Mutations in a minibinder designed against an archaeal iron-molybdenum cofactor-binding protein

The target is an iron-molybdenum cofactor-binding protein from Archaea: MRIIVSTINGGIDDRVNQAFGRTPTFTIVDVENEEIVDVQVVQNPGYSQPRGAGVTAAQFCIDQGAEVVIAGHFGPNSYGVLQTAGIRMVSAPPTMTVREAVEAFLRGELQGAVTSPGRHGGSHGRGMGRGMGGR

The starting binder has the sequence: SPEAEAFRRELEELEREFRRAGPGSYAEILRRAESLRERAIPALVRMALAGNPAYAEARRIIASLLEEPLDLLLDELEEEIRRHQ

Here is the predicted structure of the unmutated complex.
Amino acid sequence: MRIIVSTINGGIDDRVNQAFGRTPTFTIVDVENEEIVDVQVVQNPGYSQPRGAGVTAAQFCIDQGAEVVIAGHFGPNSYGVLQTAGIRMVSAPPTMTVREAVEAFLRGELQGAVTSPGRHGGSHGRGMGRGMGGR
Amino acid sequence: SPEAEAFRRELEELEREFRRAGPGSYAEILRRAESLRERAIPALVRMALAGNPAYAEARRIIASLLEEPLDLLLDELEEEIRRHQ
């Protein structure tokens, strides 16, 4: 199982970043028999995009063979792409490290993600699924 | 890619229709913009899952359309419909 986690600096001891599309790095965690067997840190190709950051980041997760993505929030286009690809989206609080979030997910202790609230944000977009930094 | 260019042209046509439309047309244009999004996302995912580097530019074009021009059009249409209710 491959799990991709939004991170700022990356690594198993870094914290979960809240923004999916504009996170500077992804931490890729490979799990076998419910144990972490590999950890990689990669740059998010969406981070430097002037437009389409969330969709670019979601496509990257598809290209990497992710089965699960963990972040704080997902924009509506990122959510649409990941959902259509059959990738599970999981929300984790910013107080968790990558290790804690992966272990809590494996124990069934984390909730599935919803799109960011759109009706009360200050951003443009439809009322459902609007992302705060995701365009 | 003919498919990515077709999505681009369809969006440009919706933008032109919006600029010349009166309030009675906004709901129809909104439905067509939503339909565009509903078709573009699966097309993008299909291209990504194929793993074919020949799709790289098409994927970039579609991603770029989804994140700003289409979202902006949807926002403007929803605002205009609200104003005329």

All structures and effects described here are predictions of a structural model, plausible but untested by experiment.

The first mutant carries L44A, which shortens a leucine in the binder's second helix that rests against target Q59. Once L44A is introduced, the design is predicted to become a much weaker binder. A44 makes a backbone hydrogen bond to Q59, but the binder shifts, and its R37 and R59 lose hydrogen bonds to target N77 and Q59, respectively. These losses may explain the cost in this background. The starting sequence remains the working design.

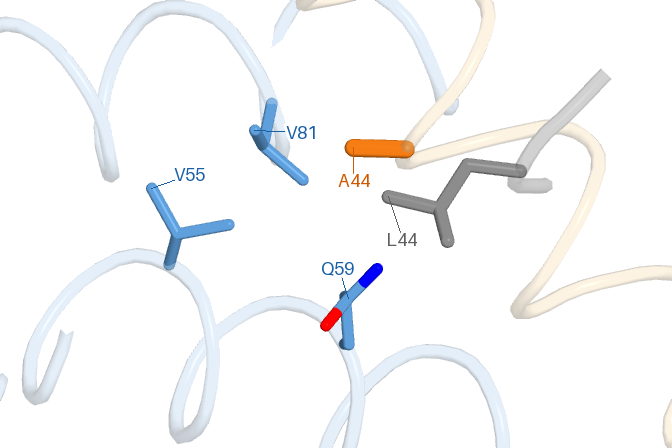
Binder mutation L44A, with the old side chain in gray, the new in orange, and target V55, Q59 and V81 in blue. Only one of the repeated predictions is pictured each time, with dashes for its possible hydrogen bonds; a bond that most other predictions lack is treated as absent in the text.

R37Q, in the same helix, replaces an arginine that hydrogen bonds to target N77 and the backbone of P76. By the model's reckoning, this mutant is a far weaker binder than the working design. It has no reliable placement on the target, perhaps because glutamine is too short to reach both partners.

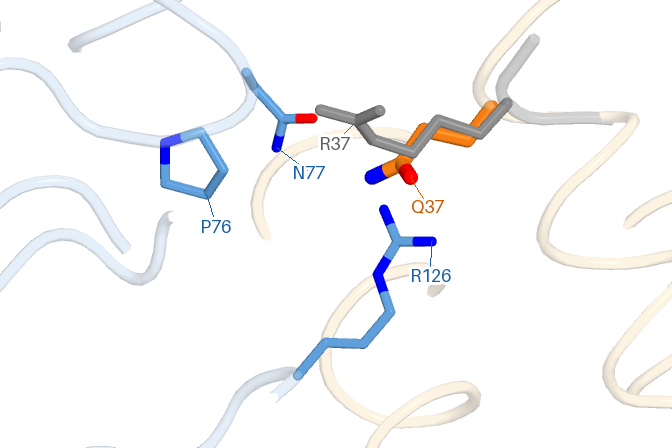
R37Q laid onto the earlier design's pose, with target P76, N77 and R126.

L44E and L74Y together replace the leucine against target Q59 and a fourth-helix leucine with no lasting target contact. Predicted binding after these mutations is much worse than that of the working design, and the complex is poorly defined. A charge at a packed position may be costly, but the two effects cannot be separated.

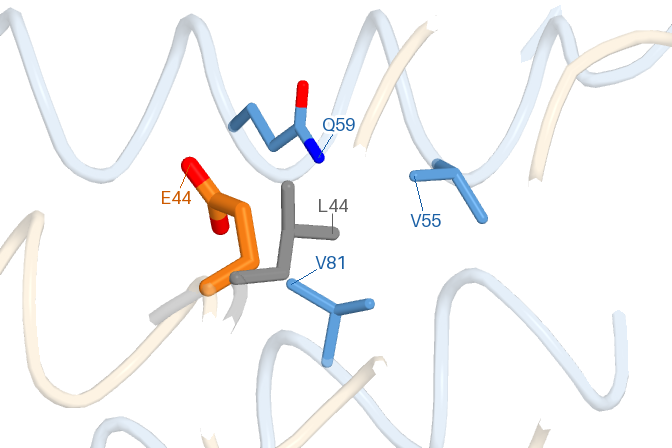
L44E, with target V55, Q59 and V81.

D75L puts leucine in place of a fourth-helix aspartate that only grazes target H124. With D75L, modelled binding holds about steady. The binder shifts and L75 lies against target R119, a loop contact that apparently adds little. The mutation is not kept.

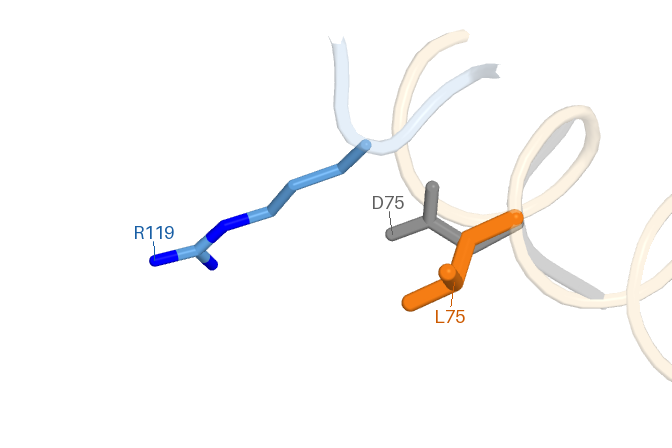
D75L and target R119, with the old binder laid onto the new pose.

P42A replaces a second-helix proline in marginal contact with target T84. Once P42A is introduced, the design is expected to bind more tightly, and this mutant becomes the working design. A42 still only brushes T84, but the binder resettles, bringing its E67 against target N77 and its D75 against target R119. Proline lacks the amide hydrogen that helices use for backbone bonding, so the gain may come from a more regular helix.

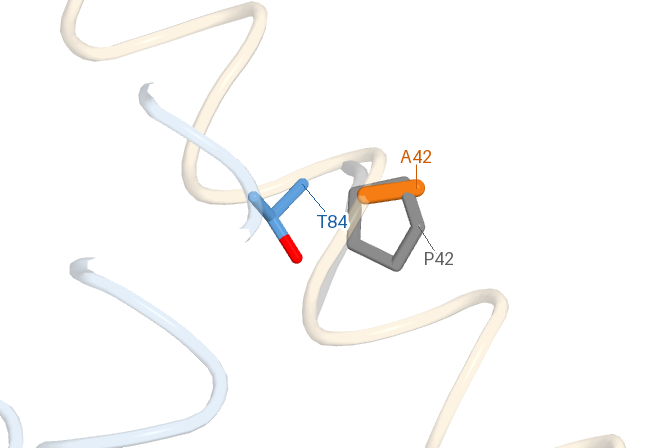
P42A, with target T84.

E67H alters the loop between the binder's third and fourth helices, where glutamate contacts target G52, V55 and N77 and hydrogen bonds to the V55 backbone. The model makes this mutant a far weaker binder than the working design and cannot place it with confidence. V55 lies in the first turn of a target helix, where free backbone amides probably suit a carboxylate better than a bulky, mostly neutral ring.

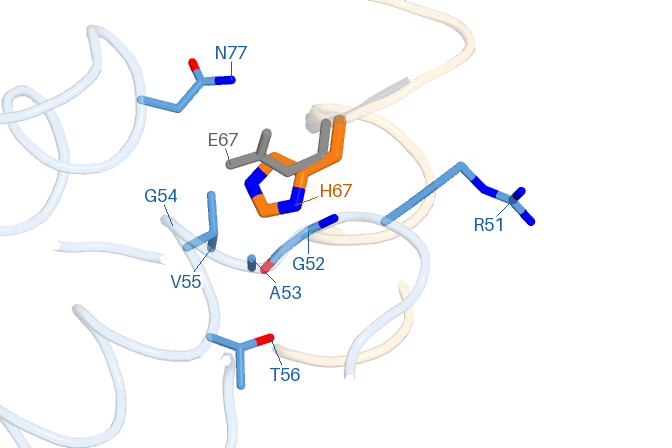
E67H laid onto the earlier design's pose, with target R51 through T56 and N77.

E67L exchanges the same glutamate, with its bond to the target V55 backbone, for a nonpolar residue. Computed binding after E67L is worse than that of the working design. L67 keeps only the packing against V55, while in the shifted complex binder S64 hydrogen bonds to the backbone of target R51. Neither seems to make up for the missing carboxylate.

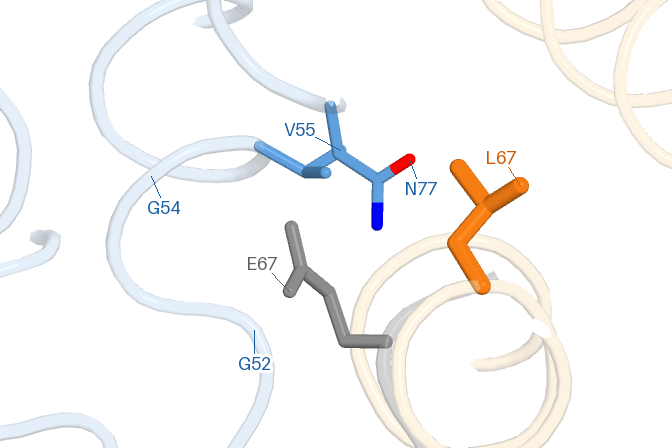
E67L, with target G52, G54, V55 and N77.

I41K and E68D change a second-helix isoleucine seated on target G80, V81 and T84, and a loop glutamate that forms a salt bridge with target R51. With this pair, predicted binding weakens sharply, and no dependable complex emerges. Lysine may sit badly on a largely nonpolar patch, although the shorter acid at position 68 could also contribute.

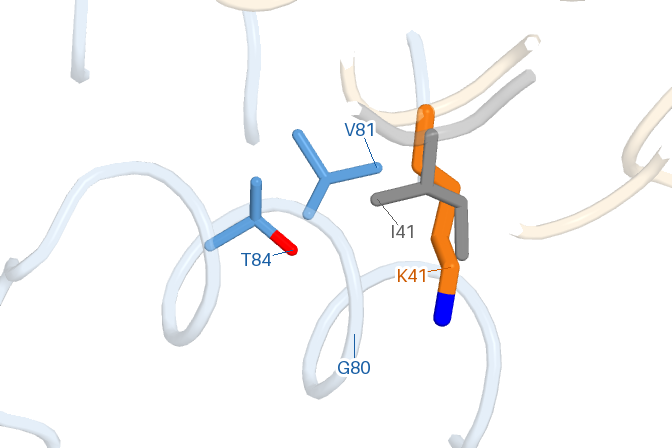
I41K, with target G80, V81 and T84.

I41F substitutes an aromatic ring for the isoleucine on target G80, V81 and T84. Once I41F is introduced, the modelled binder is neither appreciably tighter nor weaker. F41 keeps those contacts and adds target N77. As the binder moves, its E78 forms a salt bridge with target R119, but its V45 leaves target V81. The gains and the loss may cancel, and isoleucine is retained.

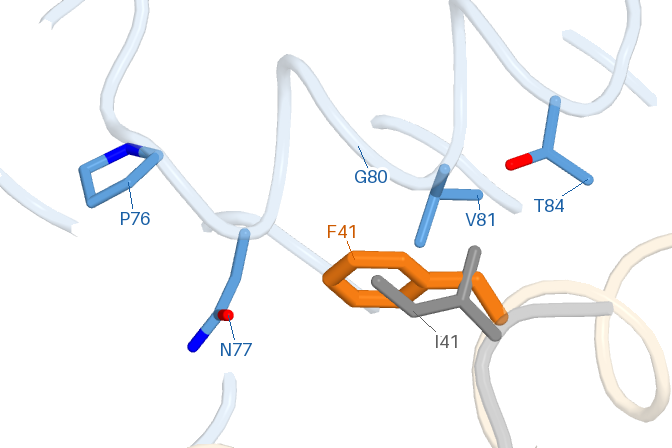
I41F, with target P76, N77, G80, V81 and T84.

E34R reverses the charge of a second-helix residue that makes no consistent contact with the target. By the model's reckoning, this mutant is about as good a binder as the working design. R34 also finds no stable partner, which probably explains the indifference, although a shift brings binder L72 against target H124. The mutation is set aside.

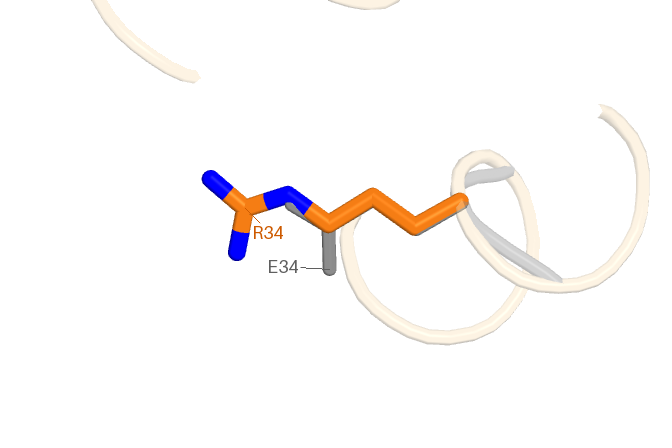
E34R, with the old binder laid onto the new pose and no target residue near enough to draw.

R37T places a short, branched residue where arginine bonds to target P76 and N77. Expected binding after R37T is far worse than that of the working design, and the binder's position becomes uncertain. Threonine can form hydrogen bonds but, like glutamine, presumably lacks the reach of arginine.

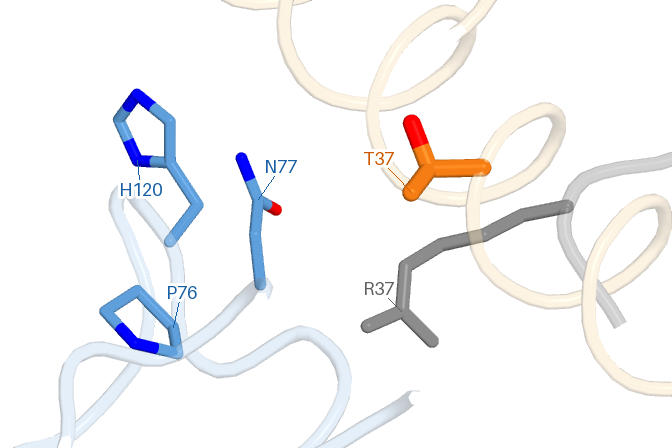
R37T, with target P76, N77 and H120.

E67K reverses the charge of the loop residue that meets target G52, V55 and N77. With E67K, computed binding weakens greatly, leaving no well-defined complex. The start of a helix carries a partial positive charge, so this part of the target is likely to disfavor lysine.

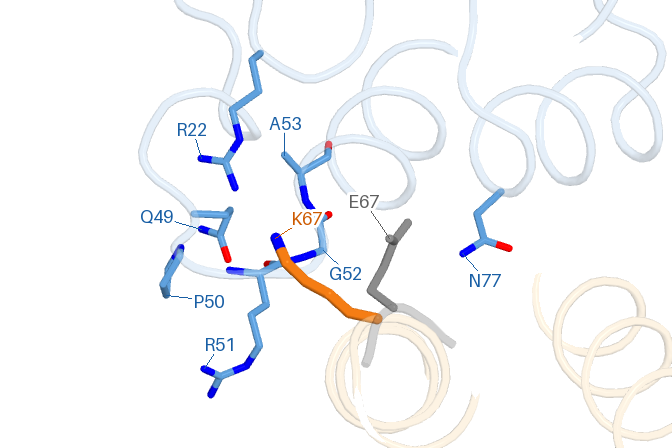
E67K laid onto the earlier design's pose, with target R22, Q49 through A53, and N77.

E67N offers a shorter, neutral amide in place of the glutamate bonded to the target V55 backbone. Once E67N is introduced, the design is predicted to bind much more weakly. In the shifted complex, N67 touches target G52 and bonds to its backbone, but no longer reaches V55 or N77. A bond to the preceding loop seems a poor substitute for engaging the helix itself.

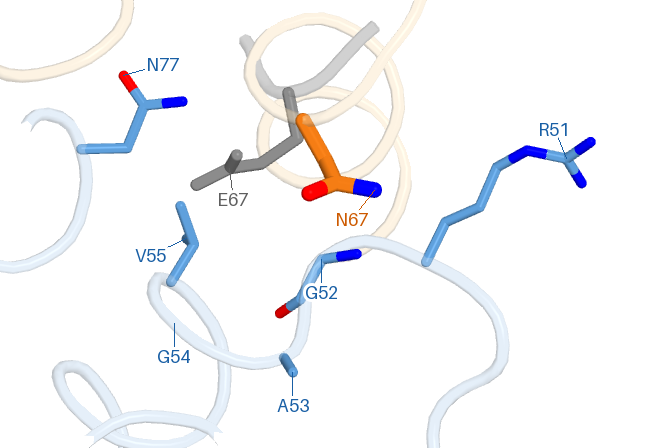
E67N, with target R51 through V55 and N77.

A42R and L44A jointly replace the second-helix alanine that skims target T84 and the leucine against target Q59. By the model's reckoning, the double mutant is a stronger binder than the working design, and both mutations are carried forward. R42 hardly touches T84, while A44 makes a backbone hydrogen bond to Q59. The binder shifts so that its V45, A48 and A63 gain contacts with target I62, Q59 and G52, respectively, although its R59 loses the hydrogen bond to Q59 and its E67 leaves target N77. Closer helix packing may be responsible. L44A alone does badly in the starting sequence, so its effect may depend on position 42, but neither mutation can be credited separately.

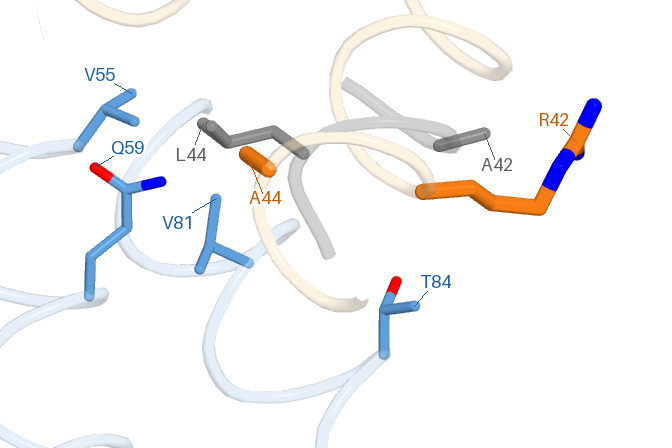
L44A and A42R, with target V55, Q59, V81 and T84.

R37S truncates the arginine that still bonds to target P76 and N77. Modelled binding after R37S is far worse than that of the working design. The binder moves and S37 holds no lasting contact, again suggesting that this position needs a long hydrogen bond donor.

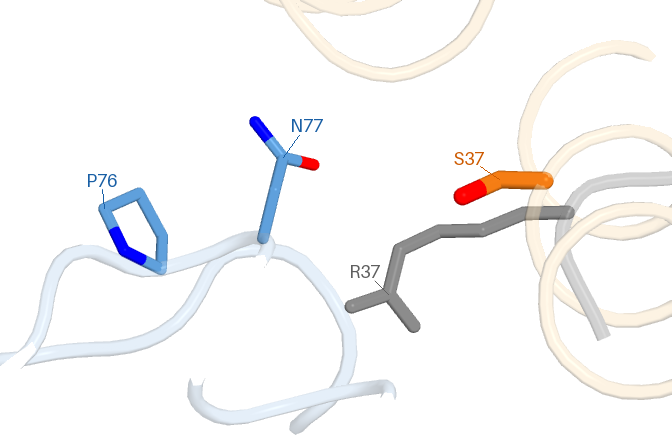
R37S, with target P76 and N77.

E68G removes the loop side chain that lies against target R51 and pairs with its charge. With E68G, predicted binding improves, and the mutant becomes the working design. G68 scarcely contacts R51, but neighboring binder E67 gains a hydrogen bond to the backbone of target A53 and recovers its contact with N77. Glycine's flexibility may let the loop seat E67 better, outweighing the lost salt bridge.

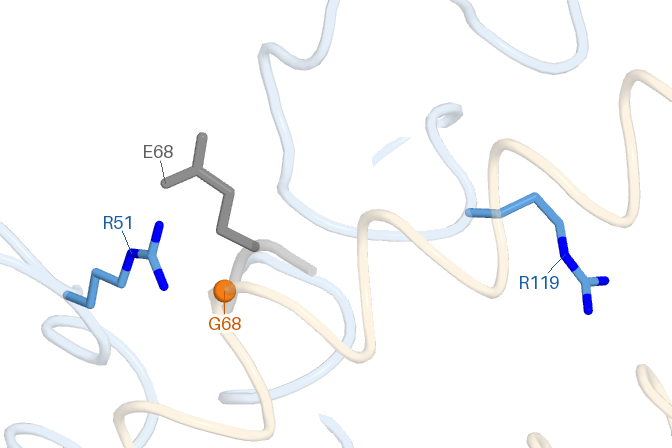
E68G, with target R51 and R119.

E67D shortens the glutamate that now contacts target G52, G54, V55 and N77 and bonds to the backbone of A53, G54 and V55. Once E67D is introduced, expected binding is essentially unchanged. D67 keeps the bonds to G54 and V55 and adds one to N77, while binder D75 meets target R119. The carboxylate appears to matter more than its exact reach. The working design keeps glutamate.

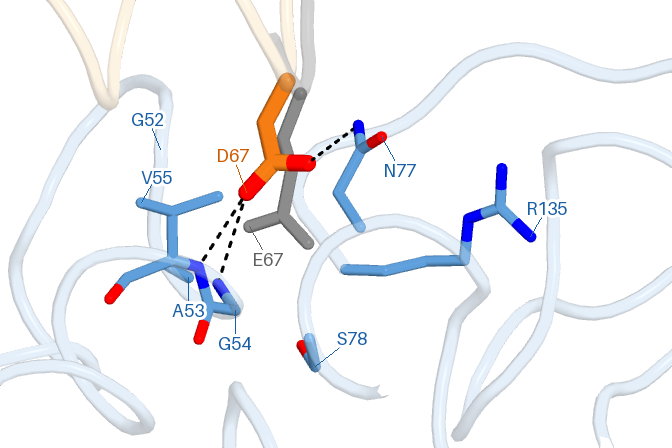
E67D, with target G52 through V55, N77, S78 and R135.

I41Q and D71H replace the isoleucine on target G80 and V81 and a fourth-helix aspartate that hydrogen bonds to target N77. The model rates this mutant a far weaker binder than the working design and gives it no trustworthy position. Lost nonpolar packing, a lost hydrogen bond, or both could be responsible.

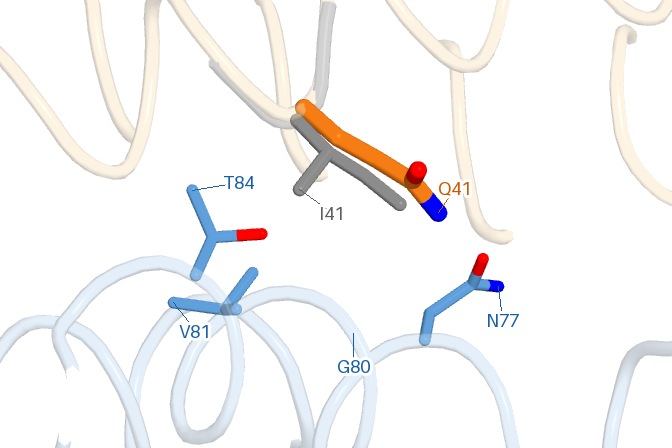
I41Q laid onto the earlier design's pose, with target N77, G80, V81 and T84.

The best design of the series differs from the start by P42R, L44A and E68G, and is predicted to bind far better, with a confidently modelled interface. Its sequence is: SPEAEAFRRELEELEREFRRAGPGSYAEILRRAESLRERAIRAAVRMALAGNPAYAEARRIIASLLEGPLDLLLDELEEEIRRHQ

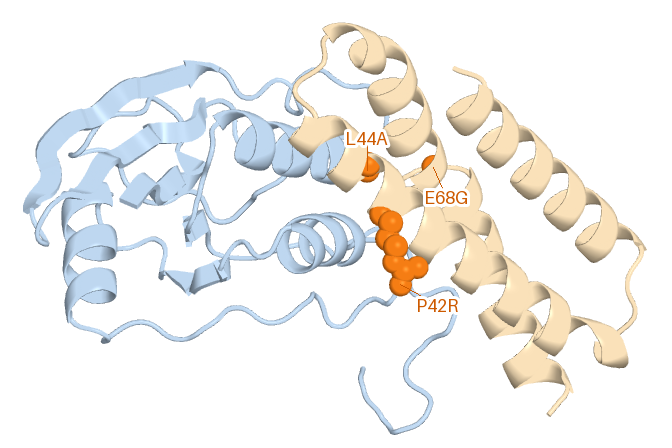
The final complex, with the target in pale blue, the binder in pale orange, and side chains that differ from the start as orange spheres.

The predictions favor a binder with two polar anchors. One is arginine at position 37, reaching target N77 and the P76 backbone. The other is a carboxylate at position 67, either glutamate or aspartate, facing the first turn of the target helix at A53 to V55. They also favor a nonpolar residue, isoleucine or phenylalanine, at binder position 41 over target G80 and V81. Binder V45, A48, L49, A63 and L66 extend the packing across target V55, I62 and V81, while binder R59 pairs with target D63 and binder D71 bonds to target N77, although none of these is varied alone.

Around these contacts, the predictions prefer a second helix without proline at 42 and a flexible glycine at 68, with alanine at 44 favored only in the company of R42. The changes tried at binder positions 34 and 75 make little difference. What the predictions warn against is a shorter residue at 37, a neutral or positive one at 67 and, less certainly because the evidence comes from double mutants, a polar or charged residue at 41 or an acid at 44.